# Mutational analysis of a minibinder against an LprI domain protein

The target is the lysozyme inhibitor LprI N-terminal domain-containing protein.

Target sequence: MKTIVLVLALAASPAAAQQSPAAQQLKVEDMCVKVAKHLLMTDTLHTGVVQSFPELKPPGARLTYSTREGVEKKDMVDTIECQFDQAKAPFGLKRFCLASSCYSAGEKNEENKRRFEEVRTLLEREGL

Starting binder sequence: QSSSSSSSSSFSKEWREAFFEAMAKKDPDFAKVYEEAKRIAKKIKFKDYDEEYKFFDKYYLEFFRKQ

A model of the two together, with the target as the first chain:
């Protein structure tokens, strides 16, 4: 009965919050894929043309994508653009535009602002 | 330039231009499309930069889909 287990399990979780080795290997374009997956609430995202500009200020990426199977890369017409505070973890999601809508902390559209904050929070939980 | 102060929902003009220039540098065929778009844009009166960007973005998207 002396299930002290609760105490220990909780102590282990904090260590992963800072910056994992996997996060250090991510690139700006990988982050933009994650943004799209979170916004669309899907694990299924296929990329077409991927363009990454870590050298821009702020760094960013633009890519085409599809959530459908079997679409050839040249036929993927949907796009997402992303900007981050820096080109490596912690990236710091700054802004993204998808489906003619833009999302940022300063967004006038309250729904888009809320969705931005949700995506940003999800990335922060992963140390990104 | 009056629209940039209204809680900008789009990316800055400087960033957009840097993006298109970087793309044109990587792809000579896009460079031709971008130059043509710039020539046409001189004849158009855009209300603000967002409208101007959407005009250029059409050329980018159309080029992309052909690759």
């Amino acid at each position: 009965m002396k299930t002290i287990v609760l105490v220990l399990a909780l102590a282990a979780s904090p260590a992963a919050a800072q910056q994992s080795p996997a996060a250090q290997q991510l690139k700006v374009e990988d982050m933009c894929v994650k943004v799209a997956k979170h916004l669309l609430m899907t694990d299924t995202l296929h990329t077409g043309v991927v363009q990454s500009f870590p050298e821009l200020k702020p760094p960013g990426a633009r890519l085409t994508y599809s959530t459908r199977e079997g679409v050839e890369k040249k036929d993927m017409v949907d796009t997402i653009e992303c900007q981050f505070d820096q080109a490596k973890a912690p990236f710091g999601l700054k802004r993204f535009c998808l489906a003619s809508s833009c999302y940022s902390a300063g967004e006038k559209n309250e729904e888009n602002k809320r969705r931005f904050e949700e995506v940003r929070t999800l990335l922060e939980r992963e140390g990104l | 330039q009056s629209s940039s102060s209204s809680s900008s929902s789009s990316f800055s003009k400087e960033w957009r231009e840097a993006f298109f220039e970087a793309m044109a540098k990587k792809d000579p065929d896009f460079a031709k499309v971008y130059e043509e778009a710039k020539r046409i844009a001189k004849k158009i009166k855009f209300k603000d930069y967002d409208e101007e960007y959407k005009f250029f973005d059409k050329y980018y998207l159309e080029f992309f889909r052909k690759q």

All structures and outcomes here are computational predictions, untested by experiment.

## M23I

The first mutation replaces Met23 in helix 1 of the starting binder, which has no reliable placement on the target. Predicted binding is improved, and the mutant becomes the incumbent, the design on which further mutations are made. Ile23 rests against target Phe53 and may help seat the helix, although this contact does not explain why methionine, also hydrophobic, does less well.

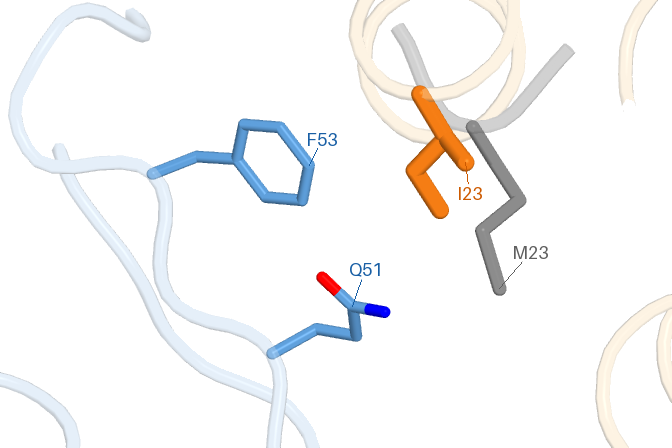
M23I, with the old side chain in gray, the new one in orange, and target Gln51 and Phe53 in blue. The close-ups each come from a single predicted structure, whose polar contacts are dashed; a bond that most other predictions lack is treated as absent in the text.

## D57P

Binder Asp57, in helix 3, forms a salt bridge with target Arg62. Replacing it with proline lowers predicted affinity. The mutant has no dependable pose, plausibly because proline both removes the charge pair and disrupts the helical backbone.

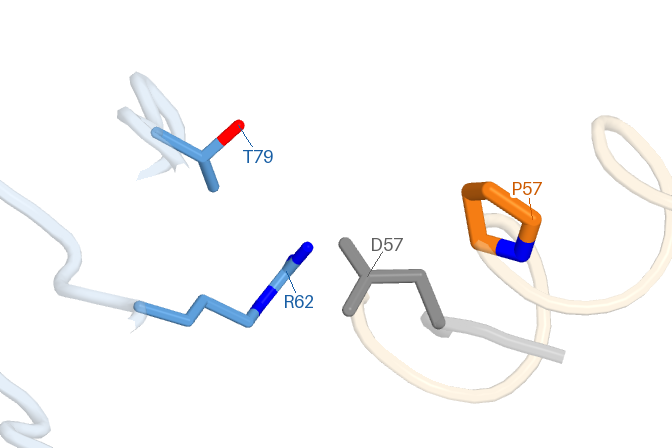
D57P beside target Arg62 and Thr79.

## I23Q+Y53F+R65V

In the incumbent, Ile23 contacts target Phe53, Tyr53 hydrogen-bonds to target Arg62, and Arg65 lies against target Lys74. The triple mutation leaves predicted binding unchanged and is not kept. Gln23 preserves the aromatic contact, the binder's new Phe53 only grazes target Arg62 and Glu81, and Val65 meets target Val49, Lys73 and Lys74. Position 23 apparently tolerates a polar side chain, though opposing effects could cancel.

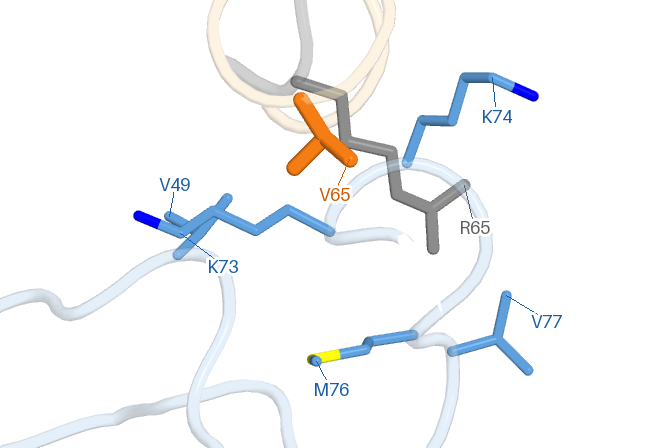
R65V with target Val49, Lys73, Lys74, Met76 and Val77.

## S3M+S7V

Near the binder's N-terminus, Ser3 brushes target Lys108, and Ser7 brushes target Arg95, Cys102 and Glu107. Making both hydrophobic is predicted to be harmless, and the incumbent stays. Neither new side chain holds a lasting contact, suggesting that these positions contribute little.

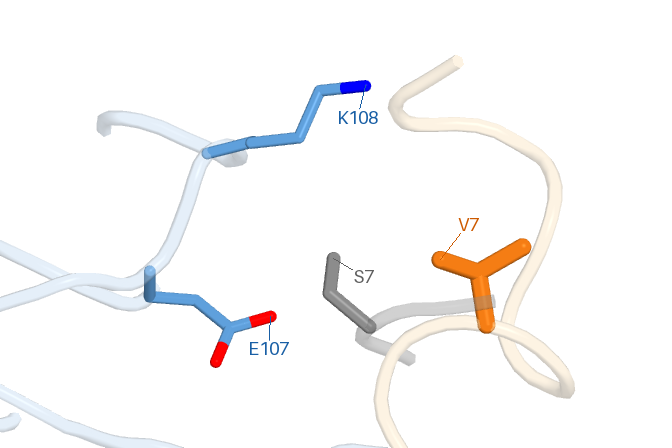
S7V with target Glu107 and Lys108.

## A22S

This mutation adds a hydroxyl to binder Ala22, which sits against target Phe53. Predicted affinity is about the same, so alanine is retained. Serine keeps the packing and hydrogen-bonds to target Glu55, a bond that may only replace those both groups would make with water.

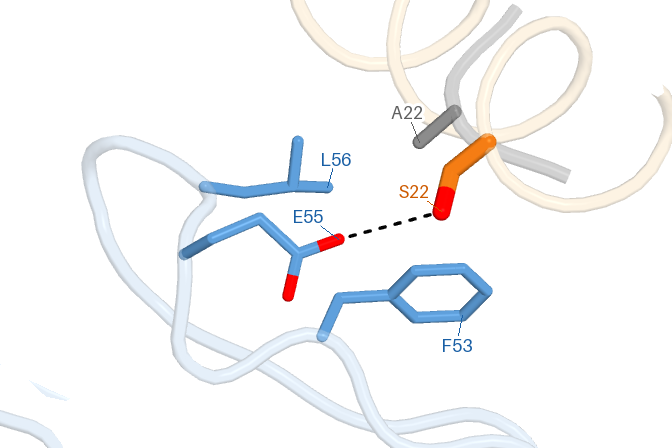
A22S beside target Phe53, Glu55 and Leu56.

## D57G+R65E

Binder Asp57, paired with target Arg62, becomes glycine, while Arg65, against target Lys74, becomes glutamate. The result is a predicted loss, and the mutant cannot be placed reliably. Glycine removes the salt bridge and may loosen the helix, while glutamate may be repelled by target Asp75; their effects cannot be separated.

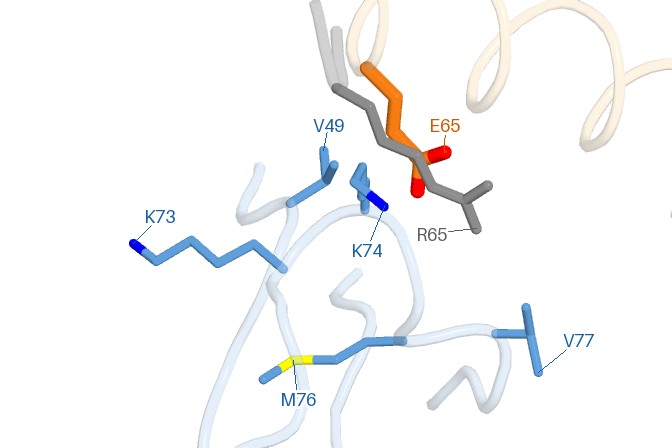
R65E with target Val49, Lys73, Lys74, Met76 and Val77.

## S12H+K26R

In helix 1 of the binder, Ser12 has no consistent partner, whereas Lys26 lies on target Phe53 and pairs with target Glu55. Predicted binding is greatly improved, and both mutations enter the incumbent.

His12 hydrogen-bonds to target Glu81 and packs against target Cys97 and Cys102, while Arg26 repeats the lysine's contacts. The binder also shifts, bringing its Trp15 against target Glu81 and its Ser8 into a hydrogen bond with target Glu107. Histidine, whose ring offers both packing surface and polar nitrogens, seems the likelier contributor, but this mutant does not isolate it.

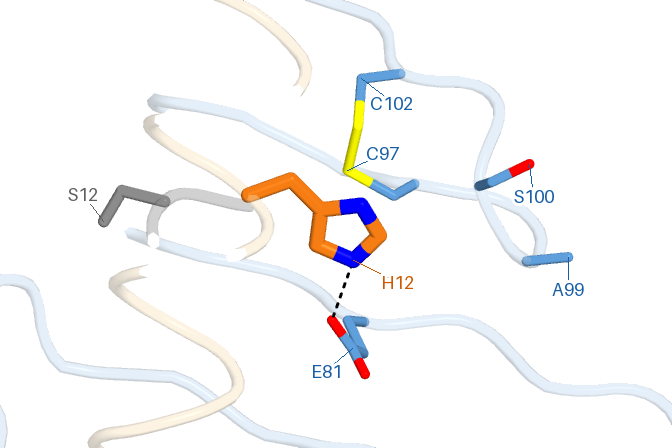
S12H among target Glu81, Cys97, Ala99, Ser100 and Cys102.

## W15N+A18K+F19K

Binder Trp15 covers target Leu56, Pro58, Gly60, Ala61, Glu81 and Gln83, and hydrogen-bonds to the Pro58 backbone. Binder Ala18 skims target Leu56, and binder Phe19 contacts target Gln51, Phe53, Leu56, Ala61 and Arg62. Making all three polar gives a large predicted loss, with no credible pose remaining. Asparagine and lysine probably cannot replace the aromatic rings on this substantially nonpolar patch, and the lysines add positive charge near target Arg62.

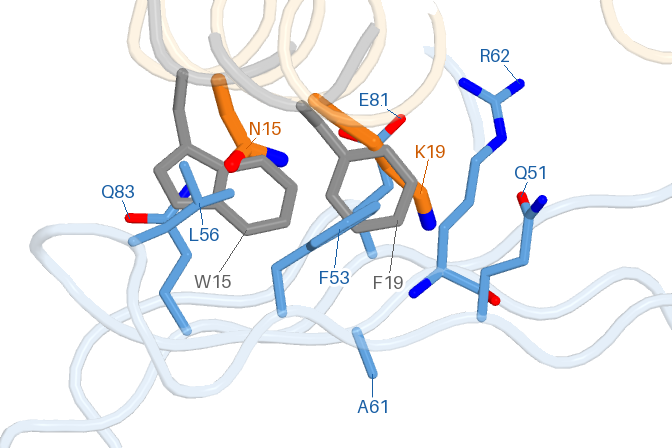
W15N and F19K, laid onto the earlier design's pose, with target Gln51, Phe53, Leu56, Ala61, Arg62, Glu81 and Gln83.

## H12S

Binder His12, which engages target Glu81, Cys97 and Cys102, returns to serine while Arg26 stays. Predicted affinity is much lower. Ser12 finds no stable partner and the pose moves, separating binder Ser8 from target Glu107 and costing binder Trp15 its packing against target Pro58 and Glu81. This reversion isolates the histidine, which appears to hold helix 1 where its neighbours also fit better.

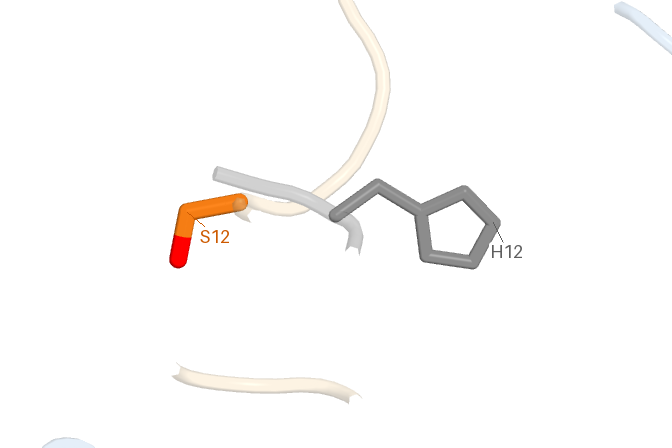
H12S, with the old binder laid onto the new pose and no target residue near enough to draw.

## A18W+R26H+L61D

Binder Ala18 lightly touches target Leu56, Arg26 engages target Phe53 and Glu55, and Leu61 rests on target Val77. Together, the mutations are predicted to be very harmful, and no trustworthy pose emerges. Tryptophan may crowd the target loop around Leu56, histidine probably forfeits the salt bridge, and aspartate would set a charge against valine. Any of these could be responsible.

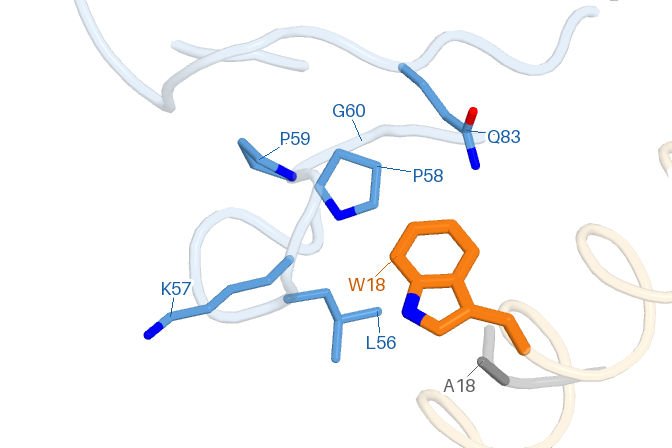
A18W with target Leu56, Lys57, Pro58, Pro59, Gly60 and Gln83.

## F19M

Binder Phe19, lying against target Gln51, Phe53, Leu56, Ala61 and Arg62, becomes methionine. Predicted affinity is higher, making this mutant the incumbent. Met19 contacts target Phe53, Arg62 and Glu81. Nearby, binder Trp15 reaches target Phe53, Ala18 settles on target Leu56, and Arg26 hydrogen-bonds to the backbone of target Ser52. A flexible hydrophobic side chain may let the surrounding helix fit more closely.

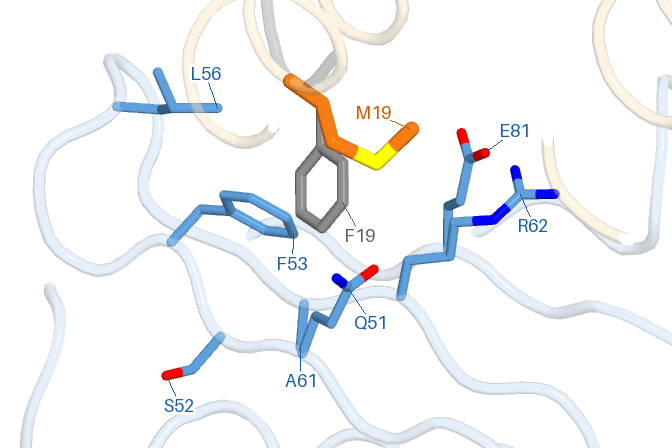
F19M among target Gln51, Ser52, Phe53, Leu56, Ala61, Arg62 and Glu81.

## R65K

Lysine replaces binder Arg65, which leans on target Lys74. Predicted binding is unchanged, and the mutant is set aside. Lys65 retains that contact and adds a salt bridge to target Asp75, perhaps too exposed to water to contribute much.

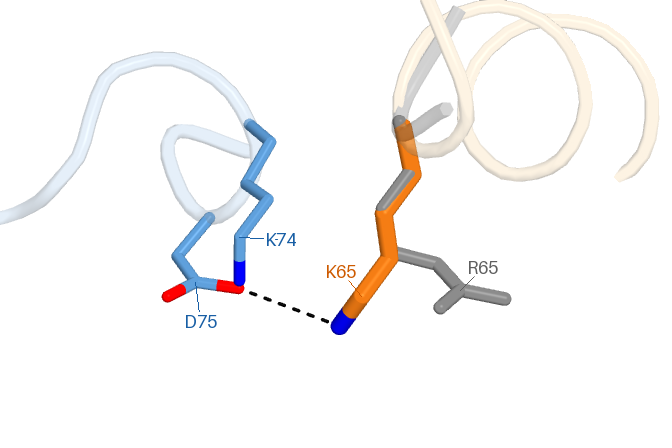
R65K beside target Lys74 and Asp75.

## S8N+M19Y+D50Y

Binder Ser8 and Asp50 hydrogen-bond to target Glu107 and Ser100, respectively, and Met19 contacts target Phe53, Arg62 and Glu81. With all three mutated, predicted binding is reduced. Both hydrogen bonds disappear, although Tyr50 still touches target Ser100. Tyr19 bonds to the backbone of target Cys82, but binder Trp15 leaves target Phe53 and Leu56, and binder His12 switches its hydrogen bond from target Glu81 to Glu107. Either the lost bonds or displacement by the larger Tyr19 could explain the result.

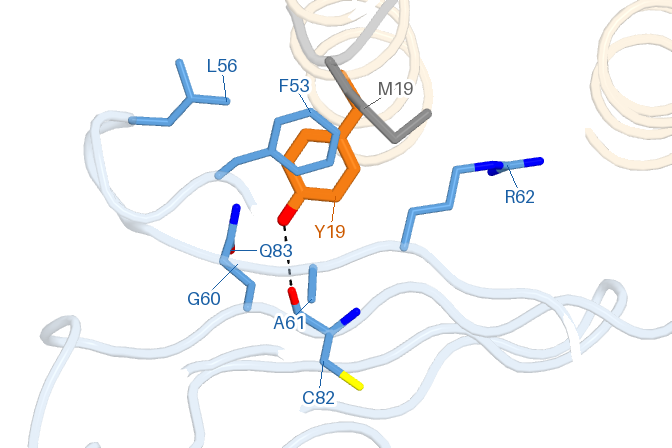
M19Y with target Phe53, Leu56, Gly60, Ala61, Arg62, Cys82 and Gln83.

## M19F+Y60W

Binder Met19, against target Phe53, Arg62 and Glu81, reverts to phenylalanine, and Tyr60, which hydrogen-bonds to target Gln51 and touches target Arg62, becomes tryptophan. There is no clear predicted gain or loss, so the incumbent stands. Phe19 recovers its former contacts, while Trp60 keeps the tyrosine's and extends to target Val49, Thr64 and Thr79. Since phenylalanine alone is less favorable than methionine, the broader tryptophan packing may compensate.

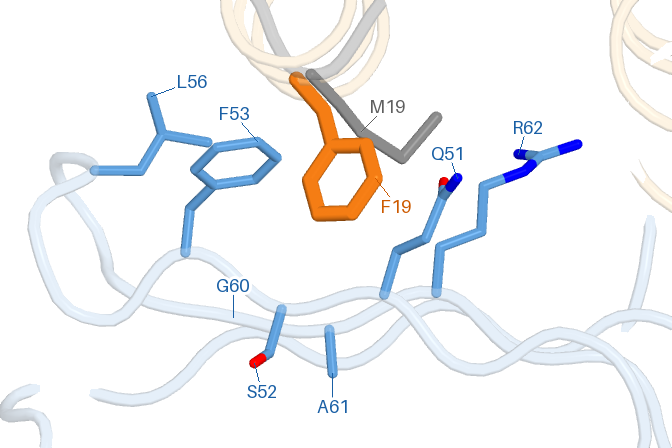
M19F among target Gln51, Ser52, Phe53, Leu56, Gly60, Ala61 and Arg62.

## S5N+S6E

In the binder's N-terminal loop, Ser5 grazes target Lys108 and Ser6 has no persistent contact. These mutations are predicted to be neutral and are not carried forward. Asn5 and Glu6 remain as loosely engaged as the serines, consistent with a peripheral loop.

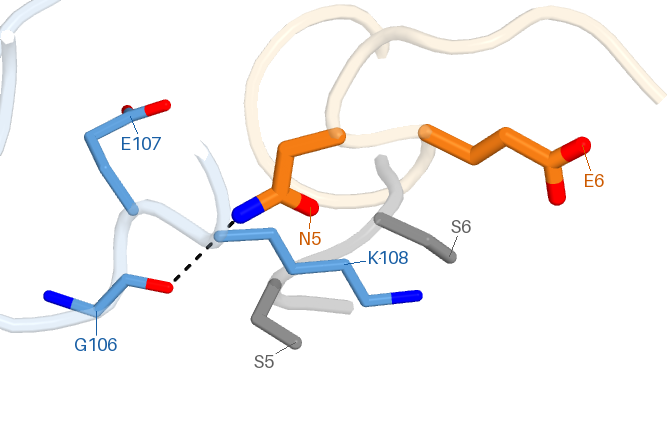
S5N and S6E, with the old binder laid onto the new pose, near target Gly106, Glu107 and Lys108.

## S5Y+F64D+R65K

Binder Ser5 skims target Lys108, while Phe64 and Arg65 at the end of helix 3 rest on target Val49 and Lys74, respectively. The combination is predicted to be helpful and becomes the incumbent. Tyr5 has no steady partner, Asp64 still touches target Val49, and Lys65 pairs with target Asp75. Because R65K alone is neutral, the gain presumably needs at least one of the other mutations, but the contacts do not explain it.

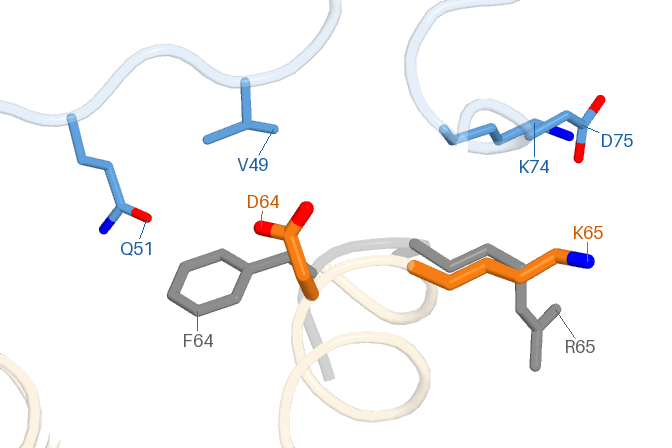
R65K and F64D with target Val49, Gln51, Lys74 and Asp75.

## The final design and the target's preferences

The best design carries S5Y+S12H+F19M+M23I+K26R+F64D+R65K. Its predicted binding is greatly improved over the start, and its interface is modelled with confidence.

Final binder sequence: QSSSYSSSSSFHKEWREAMFEAIAKRDPDFAKVYEEAKRIAKKIKFKDYDEEYKFFDKYYLEFDKKQ

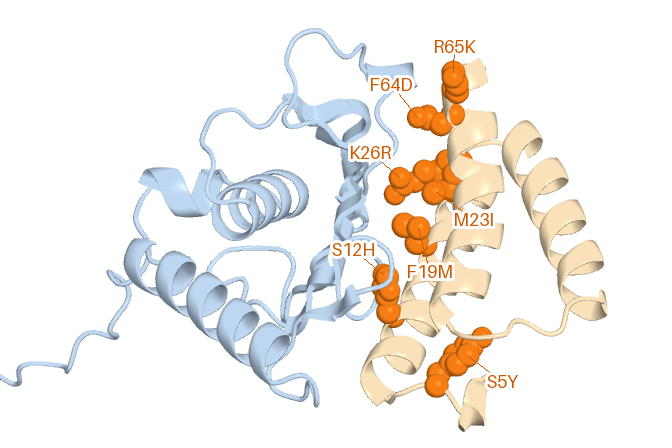
The final complex, with the target in pale blue, the binder in pale orange, and side chains that differ from the start as orange spheres.

The predictions favor a binder that engages through helices 1 and 3. In helix 1, the clearest preference is for histidine at position 12, facing target Glu81, Cys97 and Cys102. Binder Trp15 and Met19 supply nonpolar surface for the target patch around Phe53, Leu56 and Ala61, although the tryptophan is never tested alone. Small residues suit positions 18 and 22, isoleucine is preferred to methionine at 23, and arginine or lysine at 26 pairs with target Glu55.

In helix 3, the predictions favor aspartate at 57 opposite target Arg62, a hydrogen-bonding aromatic at 60 by target Gln51, and probably a hydrophobic residue at 61 against target Val77. Binder Asp64 and Lys65 are favored only in the combination tested with Tyr5.

The models disfavor serine at 12 and proline at 57, as well as combinations that make positions 15 and 19 polar, put tryptophan at 18 or tyrosine at 19, or remove the charged partners of target Glu55 and Arg62. Mutations confined to positions 3 to 7, and lone added polar contacts at 22 or 65, bring no predicted gain.